# Substitutions in a helical minibinder against CutA

The binder covered a mostly helical surface of the cation tolerance protein CutA from Nitrospirota, together with some neighboring loop residues. This surface mixed alanines and larger nonpolar side chains with charged and polar groups.

Target sequence: MKKVSTKVLIIMVTTASQKEAVRIGEEMVNAKLAACANVIPKIQSIYRWKGKTVKAREALLILKSTERGYHALEKAIKAMHTYEIPEIMAISVKEGLDQYMKWVRSEMHI

The minibinder had 83 residues and met the target with its second and third helices.

Starting binder sequence: GKATPEQRRTLRRYRRQLEGVLERQLRRFAAGEDKARVSEESHAEGTRIAKRFFRWARKQPETDEFRRLRTEIVLIYVEILRN

Co-folded model of the target and the binder:
């Protein structure tokens, strides 16, 4: 990407366990690659794998970050993640409480 | 709590490896090498080291000192990625 904004992103990361989600979330916040981390400790994942429907118990990590920080965030999470191909997806925030959005940008190192 | 002497030795080794990557990255930029190429190569080298570090680290007891030192290493890796 040529230039990226400080637009707020919600990044969703699925992890094998709550412990992993908390570990990754803490490091991303401490490194200022995310302003905030929320952990949903138990989710039921249902997906297709090698032609079969698979079920797994996982955790969901939700991060608030920015477009400017995204690629460093993605690479760091991938390096920390126990999965070789982790679920990492970003959602652009169309609207939000202005005071909160400003706080997110201010907590980012970038 | 405190990290064990063994943990501190391993943490220092990984820290030095990543510091070396960052120092080389900055020297290559200063020498006028192509920025995109330097970044790509440095990111790959740093990520290889970081993945080994994280595989080892997640098996360790997490004392306060261990977590602080781990974060310091993560910060170096992040700096590599930001360049």
């Amino acid at each position: 990407m040529k230039k990226v904004s400080t637009k707020v992103l919600i990044i969703m990361v699925t992890t094998a366990s709550q412990k992993e989600a908390v570990r990754i979330g803490e490091e991303m916040v401490n490194a200022k690659l995310a302003a905030c981390a929320n952990v949903i400790p138990k989710i039921q994942s249902i997906y297709r794998w090698k032609g079969k429907t698979v079920k797994a118990r996982e955790a969901l990590l939700i991060l608030k970050s920015t477009e400017r920080g995204y690629h460093a965030l993605e690479k760091a999470i991938k390096a920390m993640h126990t999965y070789e191909i982790p679920e990492i997806m970003a959602i652009s925030v169309k609207e939000g409480l202005d005071q909160y959005m400003k706080w997110v940008r201010s907590e980012m190192h970038i | 709590g405190k990290a064990t002497p063994e943990q501190r030795r391993t943490l220092r080794r990984y820290r030095r490896q990543l510091e070396g990557v960052l120092e080389r990255q900055l020297r290559r930029f200063a020498a006028g090498e192509d920025k995109a190429r330097v970044s790509e190569e440095s990111h790959a080298e740093g990520t290889r080291i970081a993945k080994r570090f994280f595989r080892w680290a997640r098996k360790q007891p997490e004392t306060d000192e261990f977590r602080r030192l781990r974060t310091e290493i993560v910060l170096i890796y992040v700096e590599i990625l930001r360049n």

Every structure and every verdict on binding here came from computation, with no experimental measurement behind it. Each step made one substitution in the parent sequence, meaning the best design up to that point, and only substitutions that ranked better were carried forward.

## Helix 1 and the ends of the binding helices

The first step changed binder Thr10 to Glu, at a helix 1 position with no stable contact to the target. The ranking was essentially unchanged, and Thr10 stayed. The glutamate found no steady partner either, so its charge probably lay too far from CutA to matter.

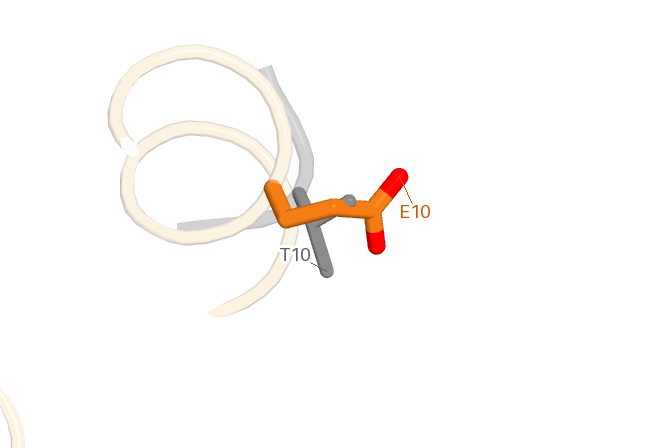
Binder Thr10 to Glu, with the old side chain in gray and the new one in orange; target residues, blue in close-ups, are too distant to appear here. Here and below, any dashes link polar atoms that lie close in one sampled model; the discussion ignores those that don't recur across predictions.

At the end of helix 3, binder Arg82 was changed to Leu. The arginine had hydrogen-bonded to the backbone of target Lys32 and to target His109, against which it also rested. Predicted affinity was higher, and Leu82 entered the parent sequence. The leucine lay against target Ala72 and Ile110, while binder Val78 gained a contact with target Ala31. Nonpolar packing here seemed to be worth more than the arginine's hydrogen bonds.

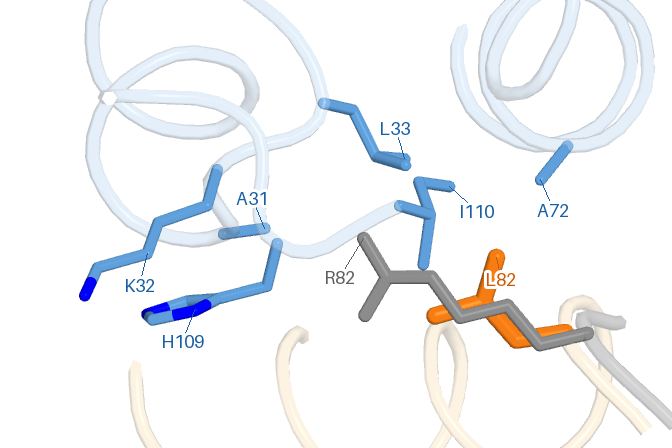
Binder Arg82 to Leu, with target Ala31, Lys32, Leu33, Ala72, His109 and Ile110.

## The nonpolar contacts

Binder Lys51, which touched target Ala79 from helix 2, was changed to Ile. The calculation had no real preference, so the lysine remained. Isoleucine met the same alanine, suggesting that either a branched hydrocarbon or the carbon stem of lysine could supply this contact.

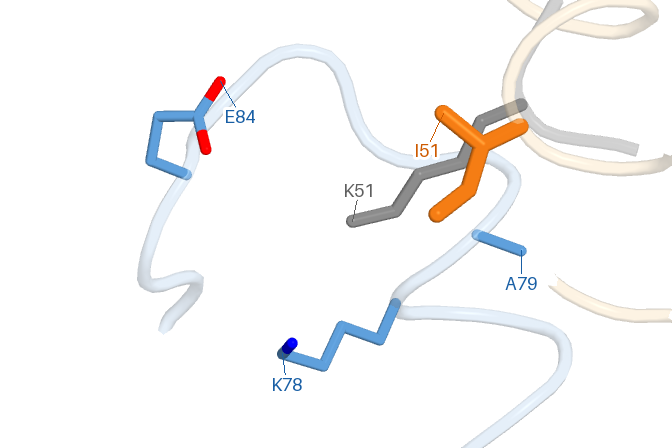
Binder Lys51 to Ile, near target Lys78, Ala79 and Glu84.

Binder Leu82 to Ala shortened the side chain that reached target Ala72 and Ile110. The variant ranked far worse, and the binder could no longer be placed on the target with confidence. A lone methyl group was probably too short to span the gap that leucine had filled.

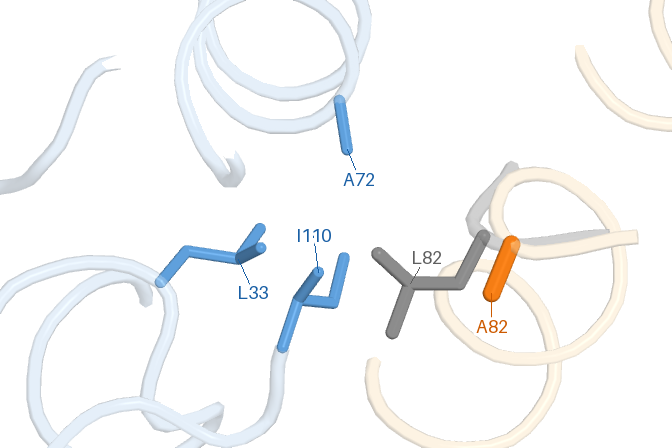
Binder Leu82 to Ala, with target Leu33, Ala72 and Ile110.

The next step took binder Leu81 to Asp, where the leucine had nestled against target Ala72, Lys75 and Ala76. This was strongly disfavored by the calculation, which gave no reliable bound arrangement. Despite the nearby target lysine, stripping water from a carboxylate to set it against alanines was likely costly.

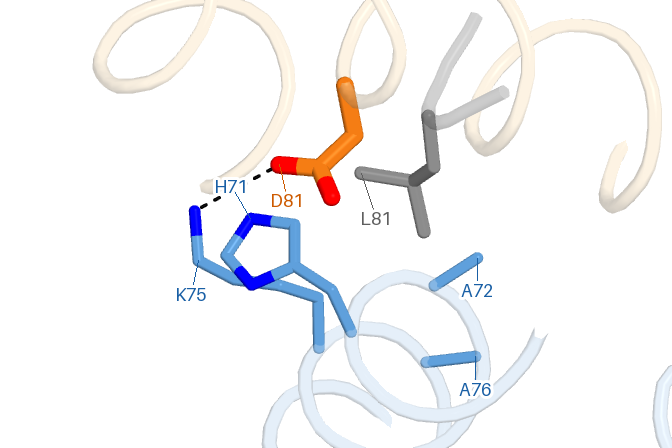
Binder Leu81 to Asp, with target His71, Ala72, Lys75 and Ala76.

Binder Val78 to Ile added one carbon to a helix 3 residue touching target Ala31 and Leu33. The modelled interaction got weaker. Isoleucine kept the contact with Leu33 but lost Ala31, which suggested a space too closely fitted to take a larger side chain without some shift.

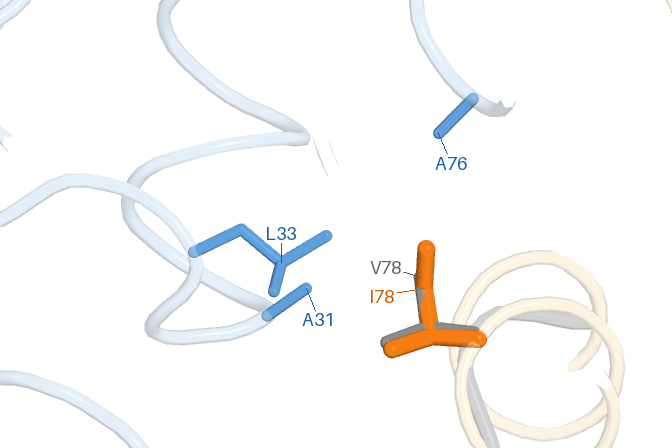
Binder Val78 to Ile, with target Ala31, Leu33 and Ala76.

## The polar patch around target Arg23 and Glu27

In helix 3, binder Arg70 was changed to Lys. The arginine had formed a salt bridge with target Glu27 and lain against target Arg23, despite their like charges. Predicted affinity was much lower. Lysine still touched Glu27 and paired with its charge, but left Arg23, which binder Arg58 now contacted. Binder Val74 also lost target Glu27, and binder Val78 lost target Ala31. Positive charge alone appeared insufficient; the flat guanidinium group, which can stack on another arginine, may have helped seat the helix.

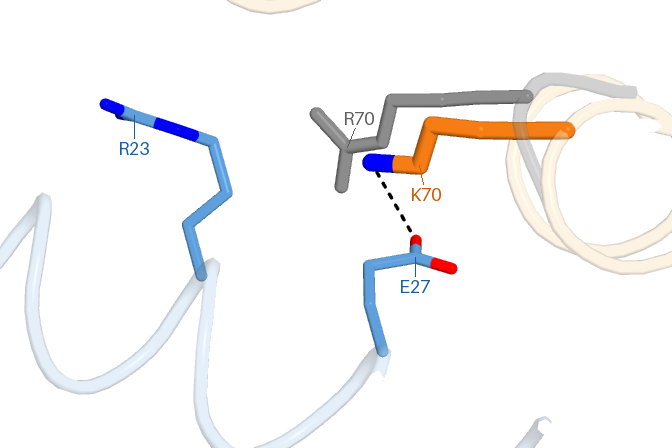
Binder Arg70 to Lys, with target Arg23 and Glu27.

Binder Arg58 to Tyr replaced a helix 2 residue that leaned on target Thr82. This variant underperformed in silico. The tyrosine met target Arg23 instead, binder Val74 gained target Met80, and binder Thr71 no longer rested against target Asn30. The rigid ring may have nudged the interface into a less suitable fit.

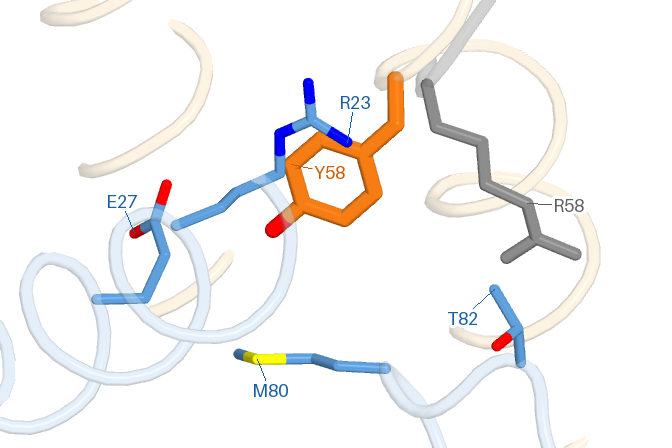
Binder Arg58 to Tyr, with target Arg23, Glu27, Met80 and Thr82.

Binder Thr71, a helix 3 residue that hydrogen-bonded to target Glu27 and touched target Asn30, was changed to Tyr. The result ranked far below the parent sequence. Tyrosine stayed against Asn30 and hydrogen-bonded to its backbone, but the bond to Glu27 was gone. Its hydroxyl probably sat too far out to serve that glutamate.

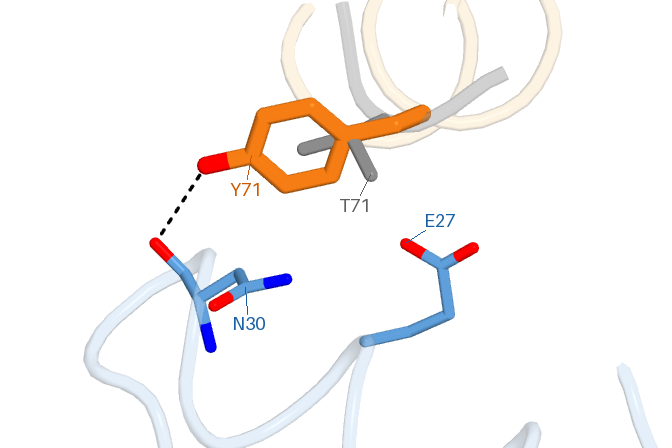
Binder Thr71 to Tyr, with target Glu27 and Asn30.

## The alanine-rich surface and its borders

Binder Phe54 to Asp removed a helix 2 ring that covered target Ala79 and Met80. The calculation disfavored it heavily and yielded no trustworthy placement of the binder. A short, charged side chain was presumably a poor partner for this nonpolar patch.

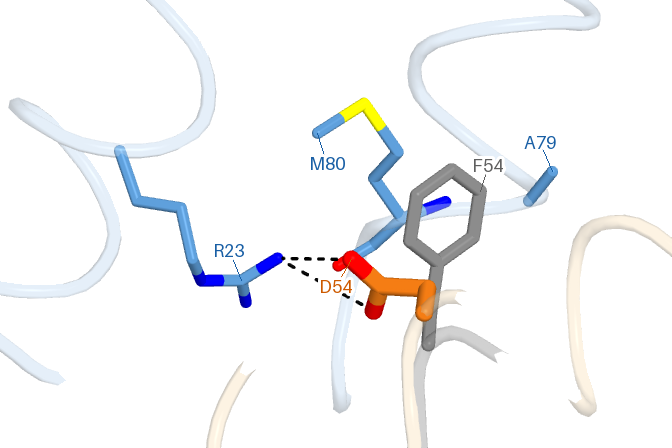
Binder Phe54 to Asp, with target Arg23, Ala79 and Met80.

Binder Leu82, in contact with target Ala72 and Ile110, was next changed to Lys. The design ranked worse. Lysine still reached Ile110 but not Ala72, and binder Val78 lost target Ala31. Its carbon stem seemed to replace only part of the packing that leucine provided.

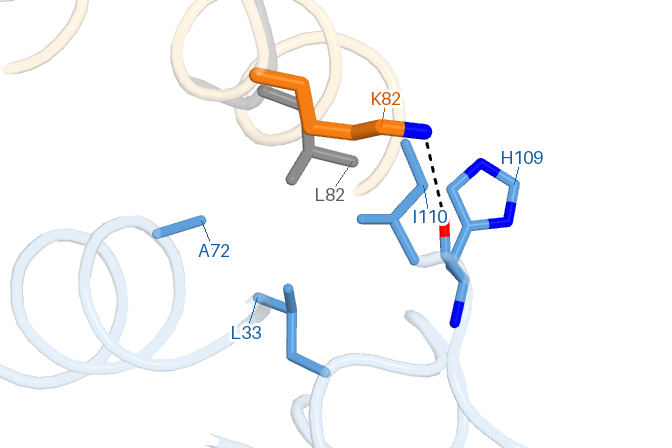
Binder Leu82 to Lys, with target Leu33, Ala72, His109 and Ile110.

Binder Val78 to Phe put an aromatic ring where valine had met target Ala31 and Leu33. Predicted affinity fell sharply, and the bound geometry became uncertain. Together with the isoleucine result, this pointed to a tight space that penalized added bulk.

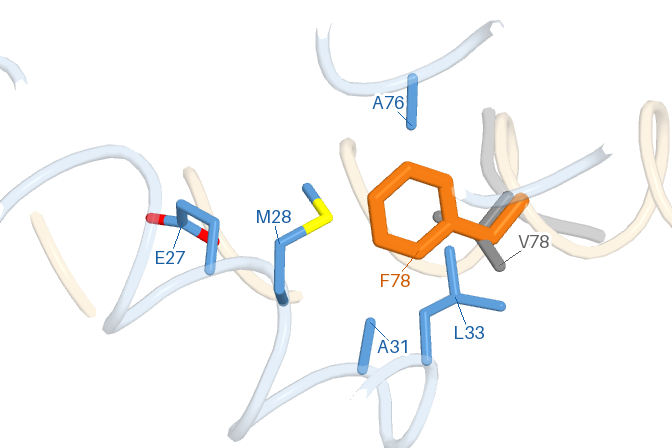
Binder Val78 to Phe, with target Glu27, Met28, Ala31, Leu33 and Ala76.

Binder Phe54 to Ile exchanged the ring over target Ala79 and Met80 for a branched aliphatic group. It underperformed by a wide margin in silico, with no dependable model of the complex. Nonpolar character alone apparently did not replace the ring's reach and broad face.

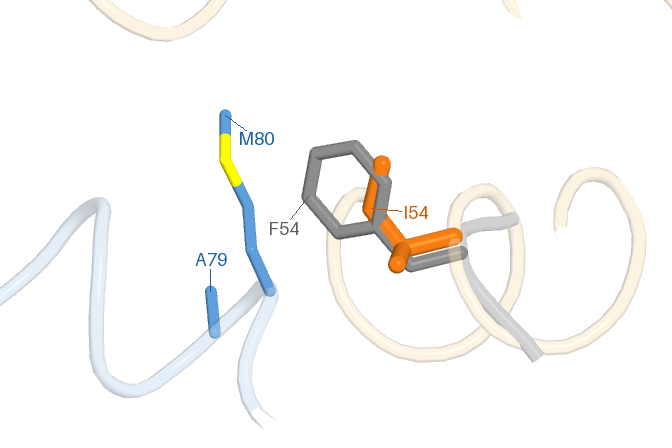
Binder Phe54 to Ile, with target Ala79 and Met80.

Binder Phe54 to Val offered a smaller branched side chain to the same target pair, Ala79 and Met80. This too ranked far worse, and the binder's position was unresolved. Aspartate, isoleucine and valine were all smaller than phenylalanine and none was aromatic, so either size or ring shape could have been what was missing.

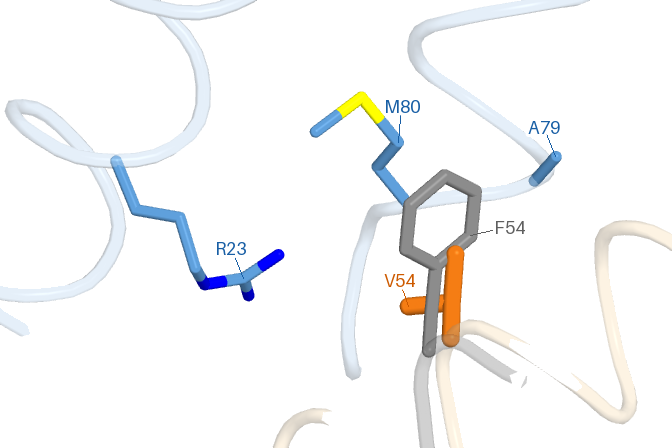
Binder Phe54 to Val, with target Arg23, Ala79 and Met80.

Binder Thr71 to His altered the residue that engaged target Glu27 and Asn30. Predicted affinity stayed about level, and threonine was retained. Histidine preserved both the hydrogen bond to Glu27 and the contact with Asn30. Set beside tyrosine, this suggested that a ring was acceptable if the bond to the glutamate survived.

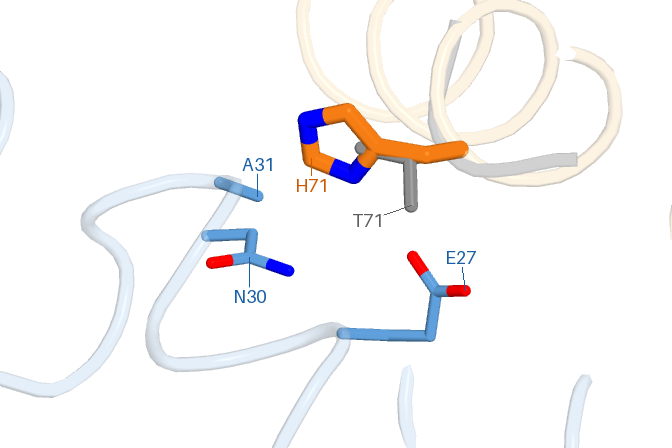
Binder Thr71 to His, with target Glu27, Asn30 and Ala31.

Binder Leu81 to Met placed an unbranched nonpolar chain at the site facing target Ala72, Lys75 and Ala76. The modelled interaction became much weaker, and no convincing complex emerged. With both aspartate and methionine disfavored, the position seemed to need leucine's branched shape as well as its hydrophobicity.

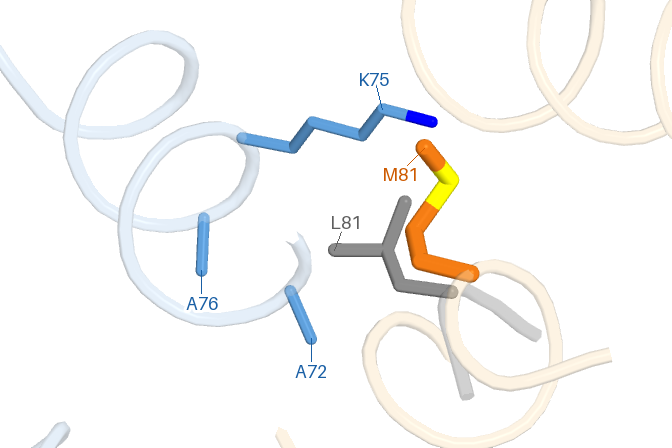
Binder Leu81 to Met, with target Ala72, Lys75 and Ala76.

## The flanks of helices 2 and 3

Binder Arg58, resting against target Thr82, was changed to Met. The calculation disfavored the substitution. Methionine kept that contact and binder Val74 gained target Met80, so the contacts did not explain the decline. Like tyrosine, methionine lacked arginine's charged tip, which may have mattered.

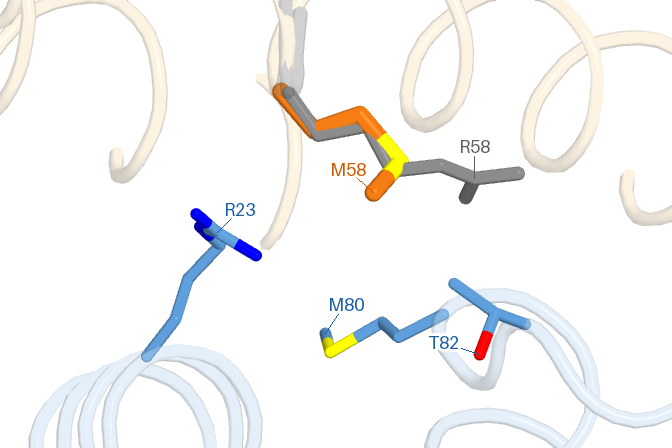
Binder Arg58 to Met, with target Arg23, Met80 and Thr82.

In helix 3, binder Leu75, which touched target Ala31, was changed to Lys. The variant outperformed the parent sequence in silico and replaced it. Binder Lys75 touched the same alanine, leaving no new contact to account for the gain. Possibly its stem did the packing while its charged end suited a partly exposed position.

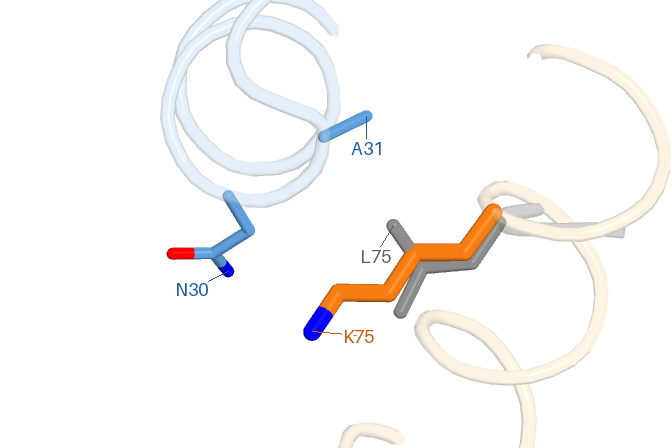
Binder Leu75 to Lys, with target Asn30 and Ala31.

Binder Ala57 to Gly removed a methyl group from a helix 2 position with no lasting target contact. The modelled interaction got stronger, and the substitution was kept. Glycine made no steady contact itself, but neighboring binder Arg58 now hydrogen-bonded to the backbone of target Met80 and lay against target Arg23, close to its like charge. Although glycine usually destabilizes helices, here it may have given Arg58 room or flexibility to settle.

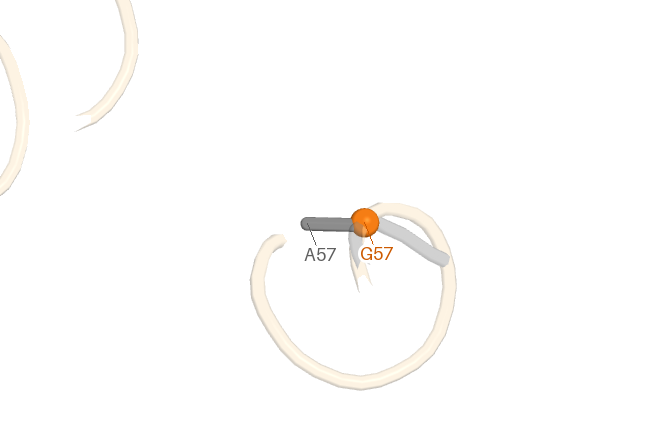
Binder Ala57 to Gly, with no target residue near enough to be drawn.

## The whole interface

The best design carried Arg82 to Leu, Leu75 to Lys and Ala57 to Gly. It ranked far better than the starting sequence, and its interface was predicted with confidence.

Final binder sequence: GKATPEQRRTLRRYRRQLEGVLERQLRRFAAGEDKARVSEESHAEGTRIAKRFFRWGRKQPETDEFRRLRTEIVKIYVEILLN

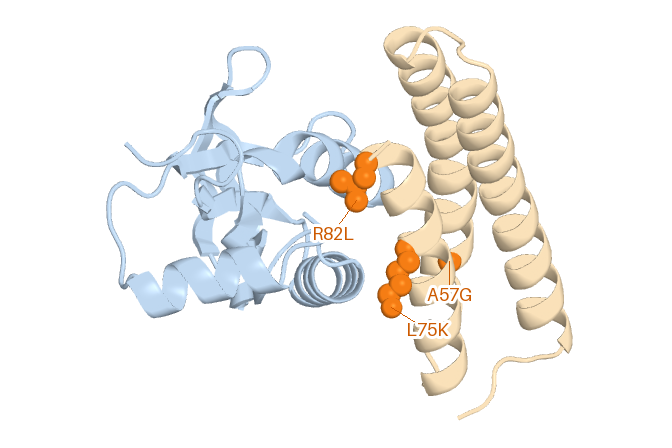
The final complex, with the target in pale blue, the binder in pale orange and side chains that differ from the start as orange spheres.

The predictions favored closely fitted nonpolar side chains over the target's alanines. Binder Phe54 supplied a large ring for target Ala79 and Met80, and binder Val78 a compact group for target Ala31 and Leu33. Leucine suited binder position 81, against target Ala72, Lys75 and Ala76, and also position 82, against target Ala72, His109 and Ile110.

Around these, the calculation preferred arginine at binder positions 58 and 70, both ending up beside target Arg23, and a hydrogen-bond partner for target Glu27, either Thr or His, at binder position 71. It also favored lysine at binder position 75 and glycine at 57, while positions 10 and 51 were indifferent to the one substitution each received.

The predictions argued against putting aspartate on the nonpolar patches, shrinking binder residues 54 or 82, enlarging residue 78, or placing tyrosine at 71. Even conservative exchanges, binder Arg70 to Lys and Leu81 to Met, carried large computed penalties, so side-chain shape appeared to matter on this surface along with charge and hydrophobicity.